Single changes in a nanobody against an N-acetyltransferase domain

The target was an N-acetyltransferase domain-containing protein from Micrococcales.

Target sequence: MIEREDQLIGDVMLRIEDGWAQAEVAEQGRGVQAELGWTLDPAHQGRGYATEALRAVIGACFTQLGLRRVHAGCFAANEPSWRVMERLGMRREEHSRKTGLHRSGEWMDGMNYGLLAEEWRG

Starting nanobody, numbered sequentially rather than by an antibody scheme: QVQLQESGGGLVQAGGSLRLSCAASGTISGILLMGWYRQAPGKEREFVATIFSSGSIYYADSVKGRFTISRDNAKNTVYLQMNSLKPEDTAVYYCAVQILTRRLRTYWGQGTQVTVSS

Folding the sequences together gives this model.
């Protein structure tokens, strides 16, 4: 068996997170949500591959891990990425002004999308 | 703690066929996808085919129409039927399984050599 890798094969990554919680209920907020990330691997450029990979991950987050929420962000200019999130039924929750430093050296706007377990239709 | 057992590689003449198998065992709840990747000498590992837990199937353009991926869910085994093999299909073929627990994990087989002679 080849050594384990923490990153996806160019597809989807996630990080389990605590939710924001007041101190009195911090234990109830542990590990209840996930941040998602993905890359569009040219080798996987069949139509909808990234969307289907994320769909599978989101489904498992809600049905197997029992998470309450998932979220993801990208640069606002990255239309392919945020269109994937919209196709998955995620809601745009934030458009932030010039919060991301792009590799070009320019500070650019960000988008953040979220989805709750009760909103997930499969 | 997932073990992958690959089989079915070998030497074959161009135009021939081979069938690869990969059985997954161990802590295997939460499988999101199973698939095949390959690596020729001096090249990066490349995608060949994936079958998602949903049943959706994707192929690399270079193998579409010649290769067929399938899965036996009862045995947690994925197959790759390779037809009309070409010398450029020569590579080590790796089985891959992605599983979601508290982390998204990818497990790889040891690889099986496929050699297509002209």
């Amino acid at each position: 068996m080849i050594e384990r890798e923490d990153q996806l094969i160019g597809d989807v990554m996630l990080r389990i997170e605590d939710g924001w919680a007041q101190a009195e209920v911090a234990e109830q907020g542990r590990g209840v949500q996930a941040e998602l990330g993905w890359t569009l691997d040219p080798a996987h450029q069949g139509r909808g591959y990234a969307t289907e990979a994320l769909r599978a991950v989101i489904g498992a987050c809600f049905t197997q891990l029992g998470l309450r929420r998932v979220h993801a962000g990208c640069f606002a200019a990255n239309e392919p990425s945020w269109r994937v999130m919209e196709r998955l039924g995620m809601r745009r929750e934030e458009h932030s002004r010039k919060t991301g430093l792009h590799r070009s050296g320019e500070w650019m706007d960000g988008m953040n999308y979220g989805l709750l377990a009760e909103e997930w239709r499969g | 703690q997932v073990q992958l057992q690959e089989s079915g590689g070998g030497l074959v003449q161009a135009g021939g066929s081979l069938r690869l198998s990969c059985a997954a065992s161990g802590t295997i709840s939460g499988i999101l996808l199973m698939g095949w990747y390959r690596q020729a000498p001096g090249k990066e590992r490349e995608f060949v085919a994936t079958i998602f837990s949903s049943g959706s199937i994707y192929y690399a353009d270079s193998v579409k129409g010649r290769f067929t991926i399938s899965r036996d869910n009862a045995k947690n085994t994925v197959y790759l039927q390779m037809n009309s093999l070409k010398p450029e299909d020569t590579a080590v073929y790796y089985c891959a399984v992605q599983i979601l627990t508290r982390r998204l994990r990818t497990y790889w087989g040891q690889g099986t050599q496929v050699t297509v002679s002209s």

All structures and binding outcomes described here were predicted by computer, and none was measured in the laboratory.

The first mutant carried p.Arg103Trp in the nanobody's CDR3 and came out behind the starting design in the prediction. Arg103 had made no consistent contact with the target, yet with tryptophan there the model could not place the nanobody with confidence. No lost contact accounted for this, and the starting design remained the incumbent.

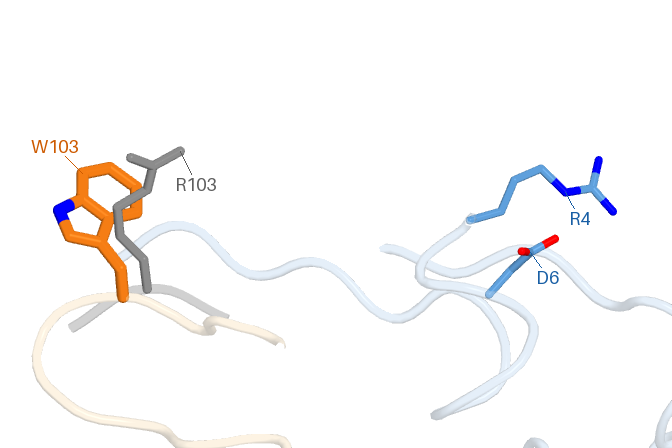
The p.Arg103Trp change near target Arg4 and Asp6, with the old side chain in gray, the new one in orange and target residues in blue. Here and below, any dashes link polar atoms that lie close in one sampled model; the text follows the consensus of the predictions, so the two can differ.

The change p.Ser54Glu, in CDR2, was expected to hurt binding and was dropped. Ser54 had only grazed the target's Glu52, and the mutant had no reliable docked position. A second carboxylate so close to Glu52 may have been repelled by it.

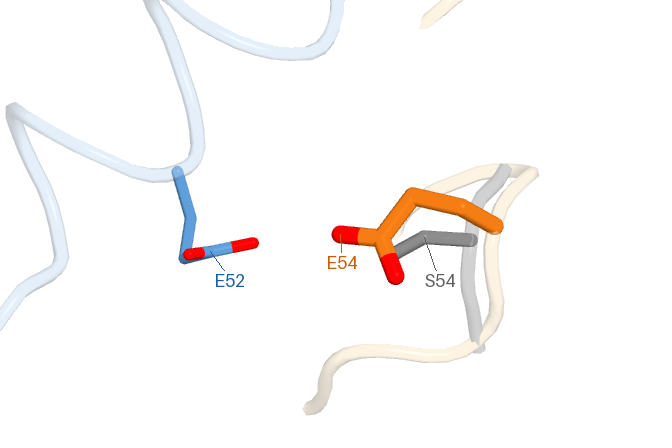
The p.Ser54Glu change beside target Glu52, with the mutant laid onto the earlier design's pose.

With p.Thr106Pro in CDR3, the nanobody was far more likely to bind, by the model. Thr106 had merely brushed the target's Glu5 and Leu8, whereas proline packed against Leu8. The nanobody shifted on the target: its Gln98 gained hydrogen bonds to Gln7 and to the backbone of Leu8, while its Leu100 lost contact with Cys61. Proline offers a nonpolar ring and restricts the backbone, so it may have both suited the leucine and held CDR3 in a shape that fitted this target loop. The mutant became the incumbent.

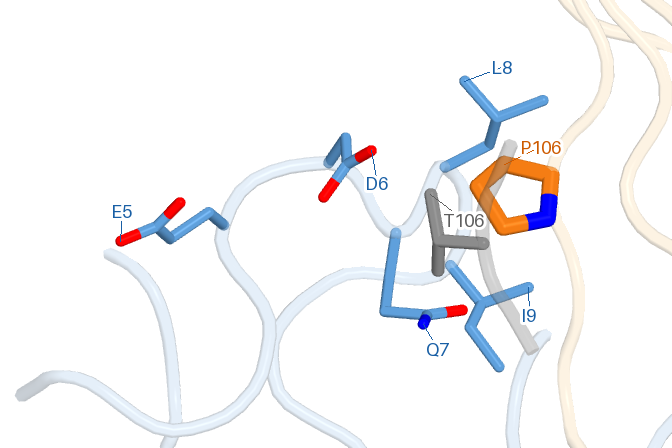
The p.Thr106Pro change alongside target residues Glu5 to Ile9.

Also in CDR3, p.Thr101Gly was computed to be strongly unfavorable. Thr101 had made only marginal contact with the target's Leu65, but the glycine mutant could not be docked with any certainty. So small a contact hardly explained the result; the extra backbone freedom of glycine may have unsettled the loop. Threonine was retained.

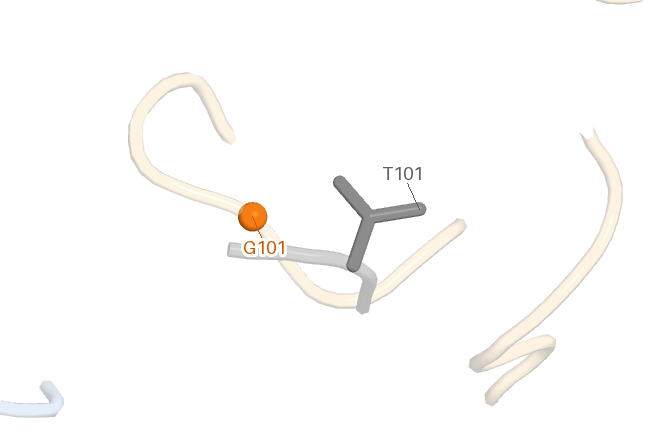
The p.Thr101Gly change, with no target residue close enough to be drawn.

The CDR2 mutant p.Thr50Ile fell far behind the incumbent in the prediction and was discarded. Isoleucine packed against the target's Tyr49, which threonine had scarcely reached, so the contacts alone did not explain the loss. Possibly the site tolerated neither the added bulk nor the removal of the hydroxyl.

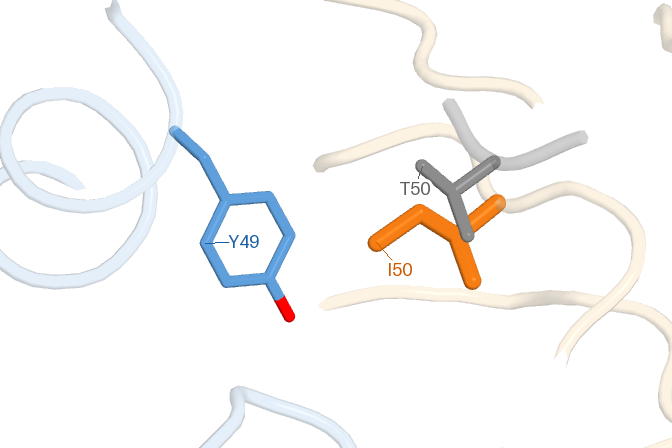
The p.Thr50Ile change next to target Tyr49.

In CDR1, p.Leu32Ile left predicted binding about the same. Either side chain lay against Ala56 and Val57 on a target helix, and the nanobody's Leu100 regained its contact with Cys61 in the mutant. This nonpolar patch seemed indifferent to where the side chain branched. The incumbent kept its leucine.

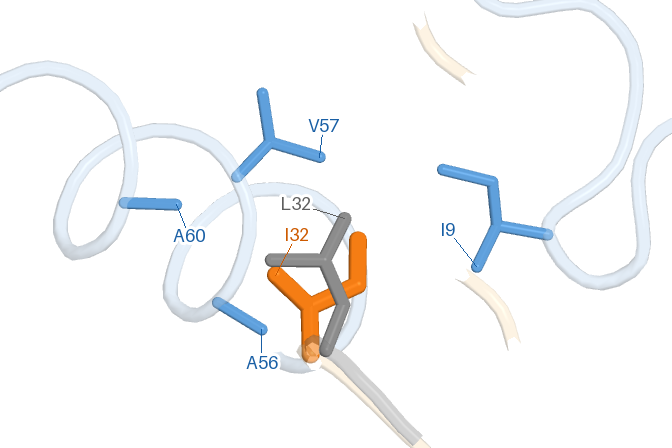
The p.Leu32Ile change among target Ile9, Ala56, Val57 and Ala60.

Another CDR1 change, p.Ser29Ala, was computed to be roughly neutral and was not adopted. Serine and alanine each just skimmed the target's Gln64, which suggested that the hydroxyl contributed little at this edge of the interface.

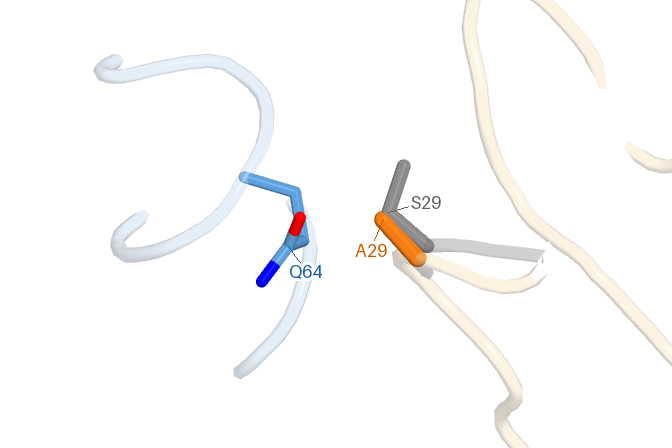
The p.Ser29Ala change near target Gln64.

The mutant with p.Leu100Ile in CDR3 came out about level with the incumbent in the prediction. Isoleucine covered the same target residues as leucine, Leu14 on a strand and Ala60 and Leu65 on a helix, and the nanobody's Leu104 picked up a contact with Leu14. A hydrocarbon side chain of equal size apparently served equally well. Leu100 stayed.

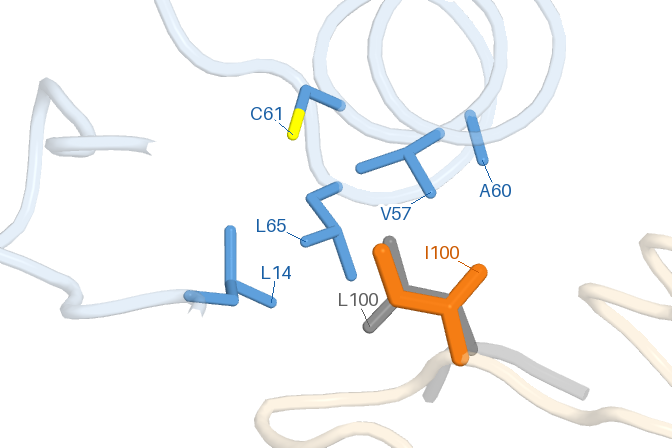
The p.Leu100Ile change among target Leu14, Val57, Ala60, Cys61 and Leu65.

The model rated p.Tyr58Phe, in CDR2, as more likely to bind than the incumbent. Tyr58 had rested against the target's Gly48, Tyr49 and Glu52 and made a hydrogen bond to the backbone of Gly48. Phenylalanine kept the packing and gave up the bond. The ring therefore appeared to be the useful part, and the hydrogen bond may not have repaid the cost of taking the hydroxyl out of water. The new incumbent carried p.Thr106Pro/p.Tyr58Phe.

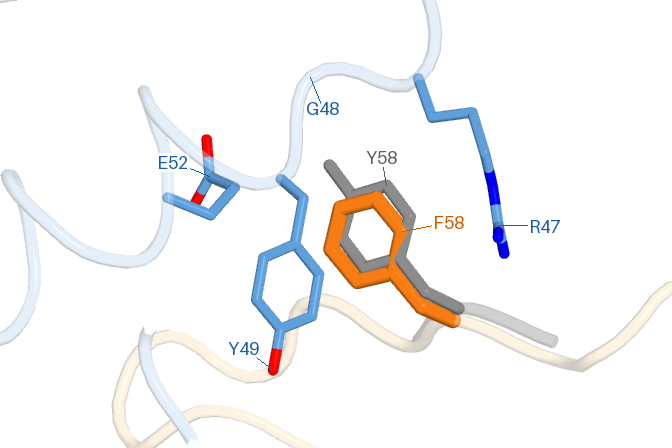
The p.Tyr58Phe change beside target Arg47, Gly48, Tyr49 and Glu52.

On this background p.Thr50Ile was tried again, and it was expected to hurt binding severely. This time isoleucine, like threonine, made only glancing contact with the target's Tyr49, and the backbone of the nanobody's Gly30 gained a hydrogen bond to Gln64. The contacts again gave no reason for the loss, but its recurrence suggested a real preference in the model for threonine, which was kept.

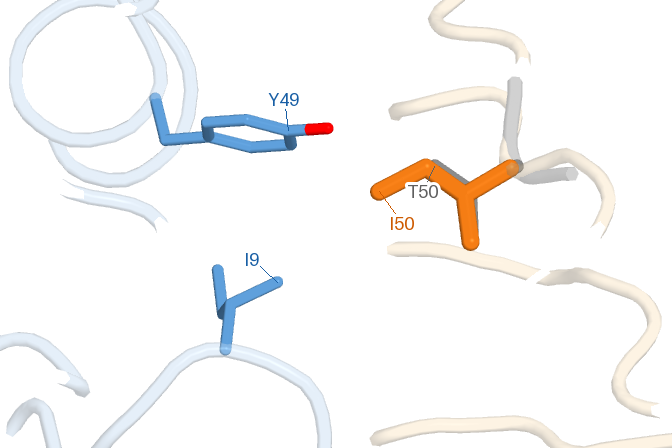
The p.Thr50Ile change near target Ile9 and Tyr49.

Introducing p.Leu104Pro into CDR3 put the nanobody far behind in the prediction. Leu104 had packed against the target's Ile9 and Val12, while proline managed only a faint contact with Gln7. The nanobody's Leu32 gained packing against Ile9 and its Gln98 a hydrogen bond to that residue's backbone, but these did not compensate. Proline was probably too short to cover the hydrophobic surface, and it may also have distorted the loop. The incumbent stood.

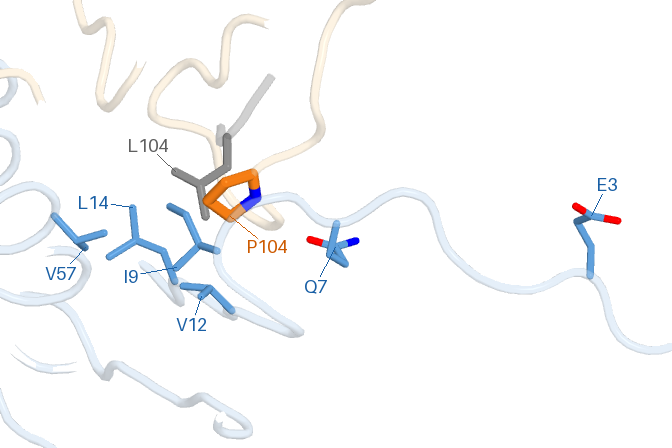
The p.Leu104Pro change with target residues including Gln7, Ile9, Val12 and Leu14.

The neighboring change p.Arg103Asn made binding less likely, by the model. In the incumbent, Arg103 now formed a salt bridge with the target's Glu3, whereas the shorter, neutral asparagine only brushed Ile2. Losing the charge pair may have mattered, although it could not explain the earlier tryptophan result, when arginine had no steady partner. A looser attraction to the acidic start of the target chain would fit both cases. Arginine was retained.

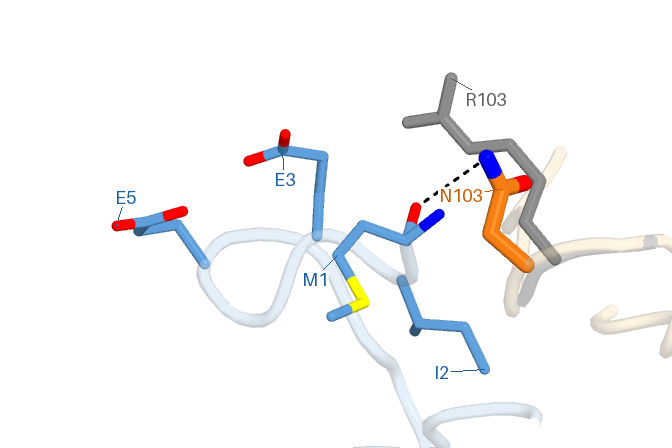
The p.Arg103Asn change near target Met1, Ile2, Glu3 and Glu5.

A large penalty was computed for p.Leu100Thr in CDR3. Threonine still met the target's Ala60 and Leu65 but no longer reached Leu14. Since isoleucine had been tolerated, the likely explanation was that this site needed a large nonpolar side chain to span strand and helix, and threonine was both smaller and more polar. The change was rejected.

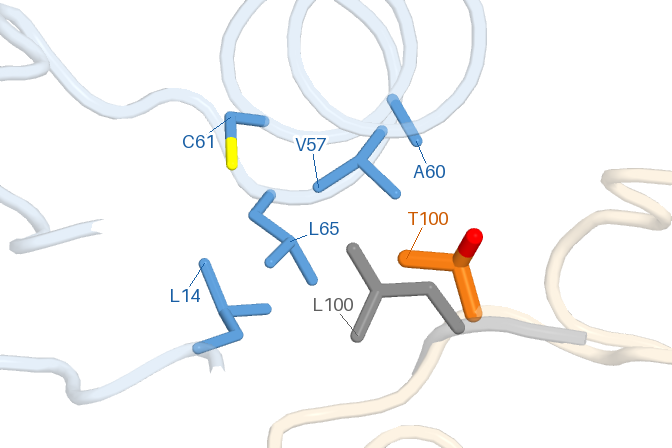
The p.Leu100Thr change among target Leu14, Val57, Ala60, Cys61 and Leu65.

The CDR1 change p.Leu33Ala was expected to help binding. Leu33 had packed against the target's Leu8 and Ile9, and alanine kept only Leu8. Around it the interface rearranged: the nanobody's framework Phe47 came against Tyr49, and its Thr50 gained both packing against Leu8 and a hydrogen bond to Tyr49, while Gln98 and Trp108 lost their packing against Leu8. The smaller side chain may have made room for the target's loop and helix to settle closer. The incumbent now carried p.Thr106Pro/p.Tyr58Phe/p.Leu33Ala.

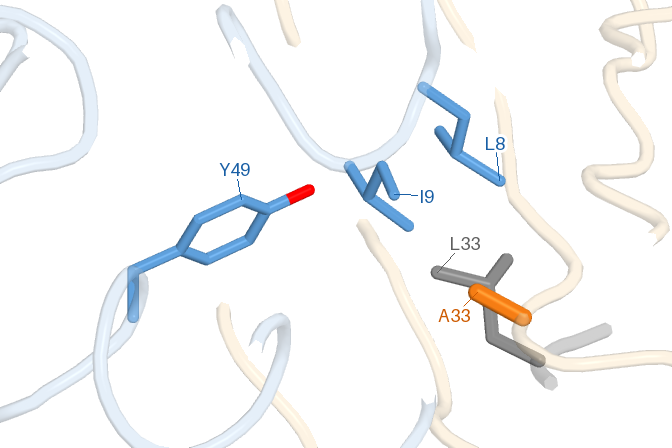
The p.Leu33Ala change beside target Leu8, Ile9 and Tyr49.

With p.Phe58Asn in CDR2, the model judged binding far less likely. Phenylalanine had covered the target's Gly48, Tyr49 and Glu52, but asparagine touched only Tyr49. The nanobody also lost the hydrogen bond from its Ser54 to Glu52, and its Gln98 lost both hydrogen bonding and packing with Gln7. New packing of Gln98 against Leu8 and of Leu100 against Gln64 did not make up the difference. Together with the tyrosine result, this suggested that the site favored a broad, nonpolar ring. Phe58 was kept.

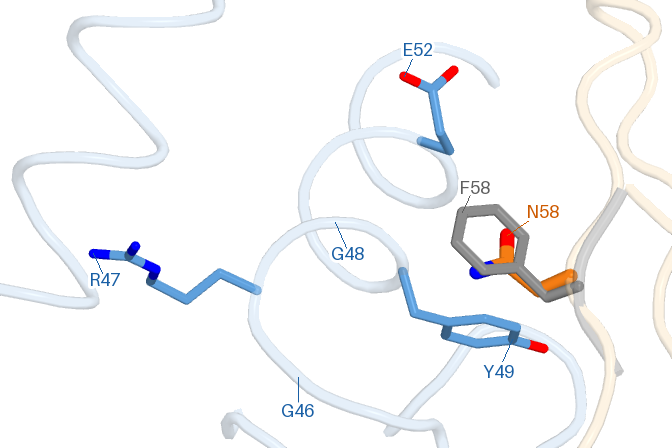
The p.Phe58Asn change alongside target residues Gly46 to Tyr49 and Glu52.

The change p.Thr50Phe, in CDR2, was computed to be highly unfavorable. Thr50 had by then packed against the target's Leu8 and Tyr49 and hydrogen-bonded to Tyr49; phenylalanine kept only Leu8. The nanobody's Gln98, Pro106 and Trp108 gained packing against Leu8, but Ala33 lost it, Phe47 parted from Tyr49, and Gln98 no longer packed against Gln7. Isoleucine had done badly even before Thr50 made its hydrogen bond, so that bond was unlikely to be the whole explanation. A tight site suited to a small, polar residue fitted all the results at this position. The incumbent was unchanged.

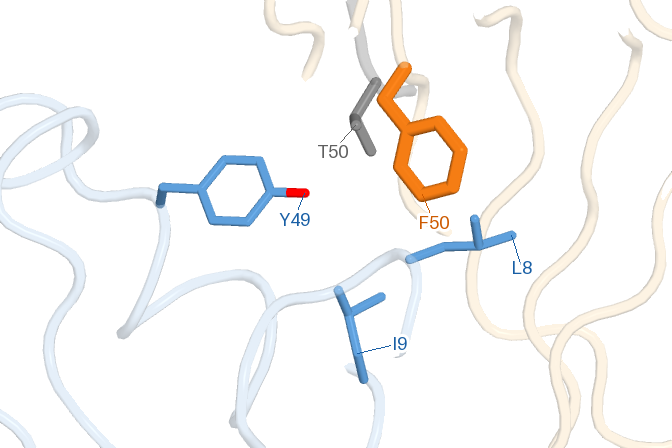
The p.Thr50Phe change among target Leu8, Ile9 and Tyr49.

The best design overall was therefore p.Thr106Pro/p.Tyr58Phe/p.Leu33Ala. It came out far ahead of the starting nanobody in the prediction, and its interface was modelled with confidence.

Final sequence: QVQLQESGGGLVQAGGSLRLSCAASGTISGILAMGWYRQAPGKEREFVATIFSSGSIFYADSVKGRFTISRDNAKNTVYLQMNSLKPEDTAVYYCAVQILTRRLRPYWGQGTQVTVSS

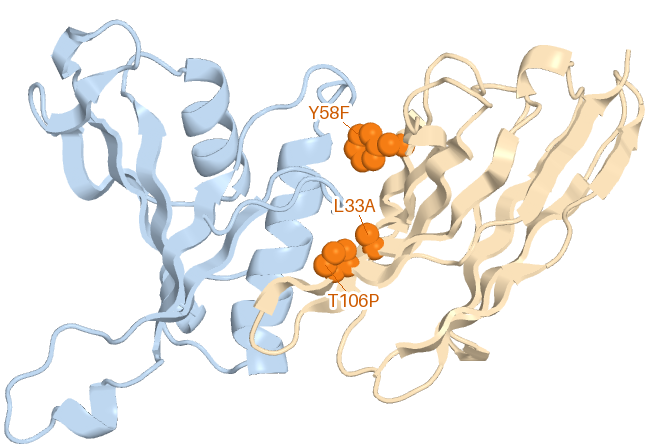
The final complex, with the target in pale blue, the nanobody in pale orange and the side chains that differ from the start as orange spheres.

The predictions favored a binder that engaged three neighboring parts of this target. The first was the loop from Asp6 to Ile9. The nanobody's Ala33, Tyr37, Thr50 and Ala96 surrounded Leu8, Pro106 finished against Asp6 and Gln7, and Gln98 and Trp108 hydrogen-bonded to the loop. Proline at 106 gave the largest predicted gain, and alanine was preferred to leucine at 33.

The second was the surface around the target's Gly48, Tyr49 and Glu52. It favored an aromatic ring at nanobody position 58, with phenylalanine ahead of tyrosine, and a small polar threonine at 50. The nanobody's Phe47 and Phe52 added packing and its Ser54 and Ser56 hydrogen-bonded to Glu52, although of these only Ser54 was varied.

The third was the hydrophobic surface formed by the target's Val12 and Leu14 on a strand and Ala56, Val57, Ala60 and Leu65 on a helix. It suited large aliphatic side chains: leucine or isoleucine at nanobody positions 32 and 100, and leucine at 104.

The predictions weighed against larger hydrophobic residues at nanobody position 50, an acidic residue at 54, and small polar residues at 58 or 100. In CDR3 they also disfavored glycine at 101, proline at 104, and replacing Arg103 with tryptophan or asparagine.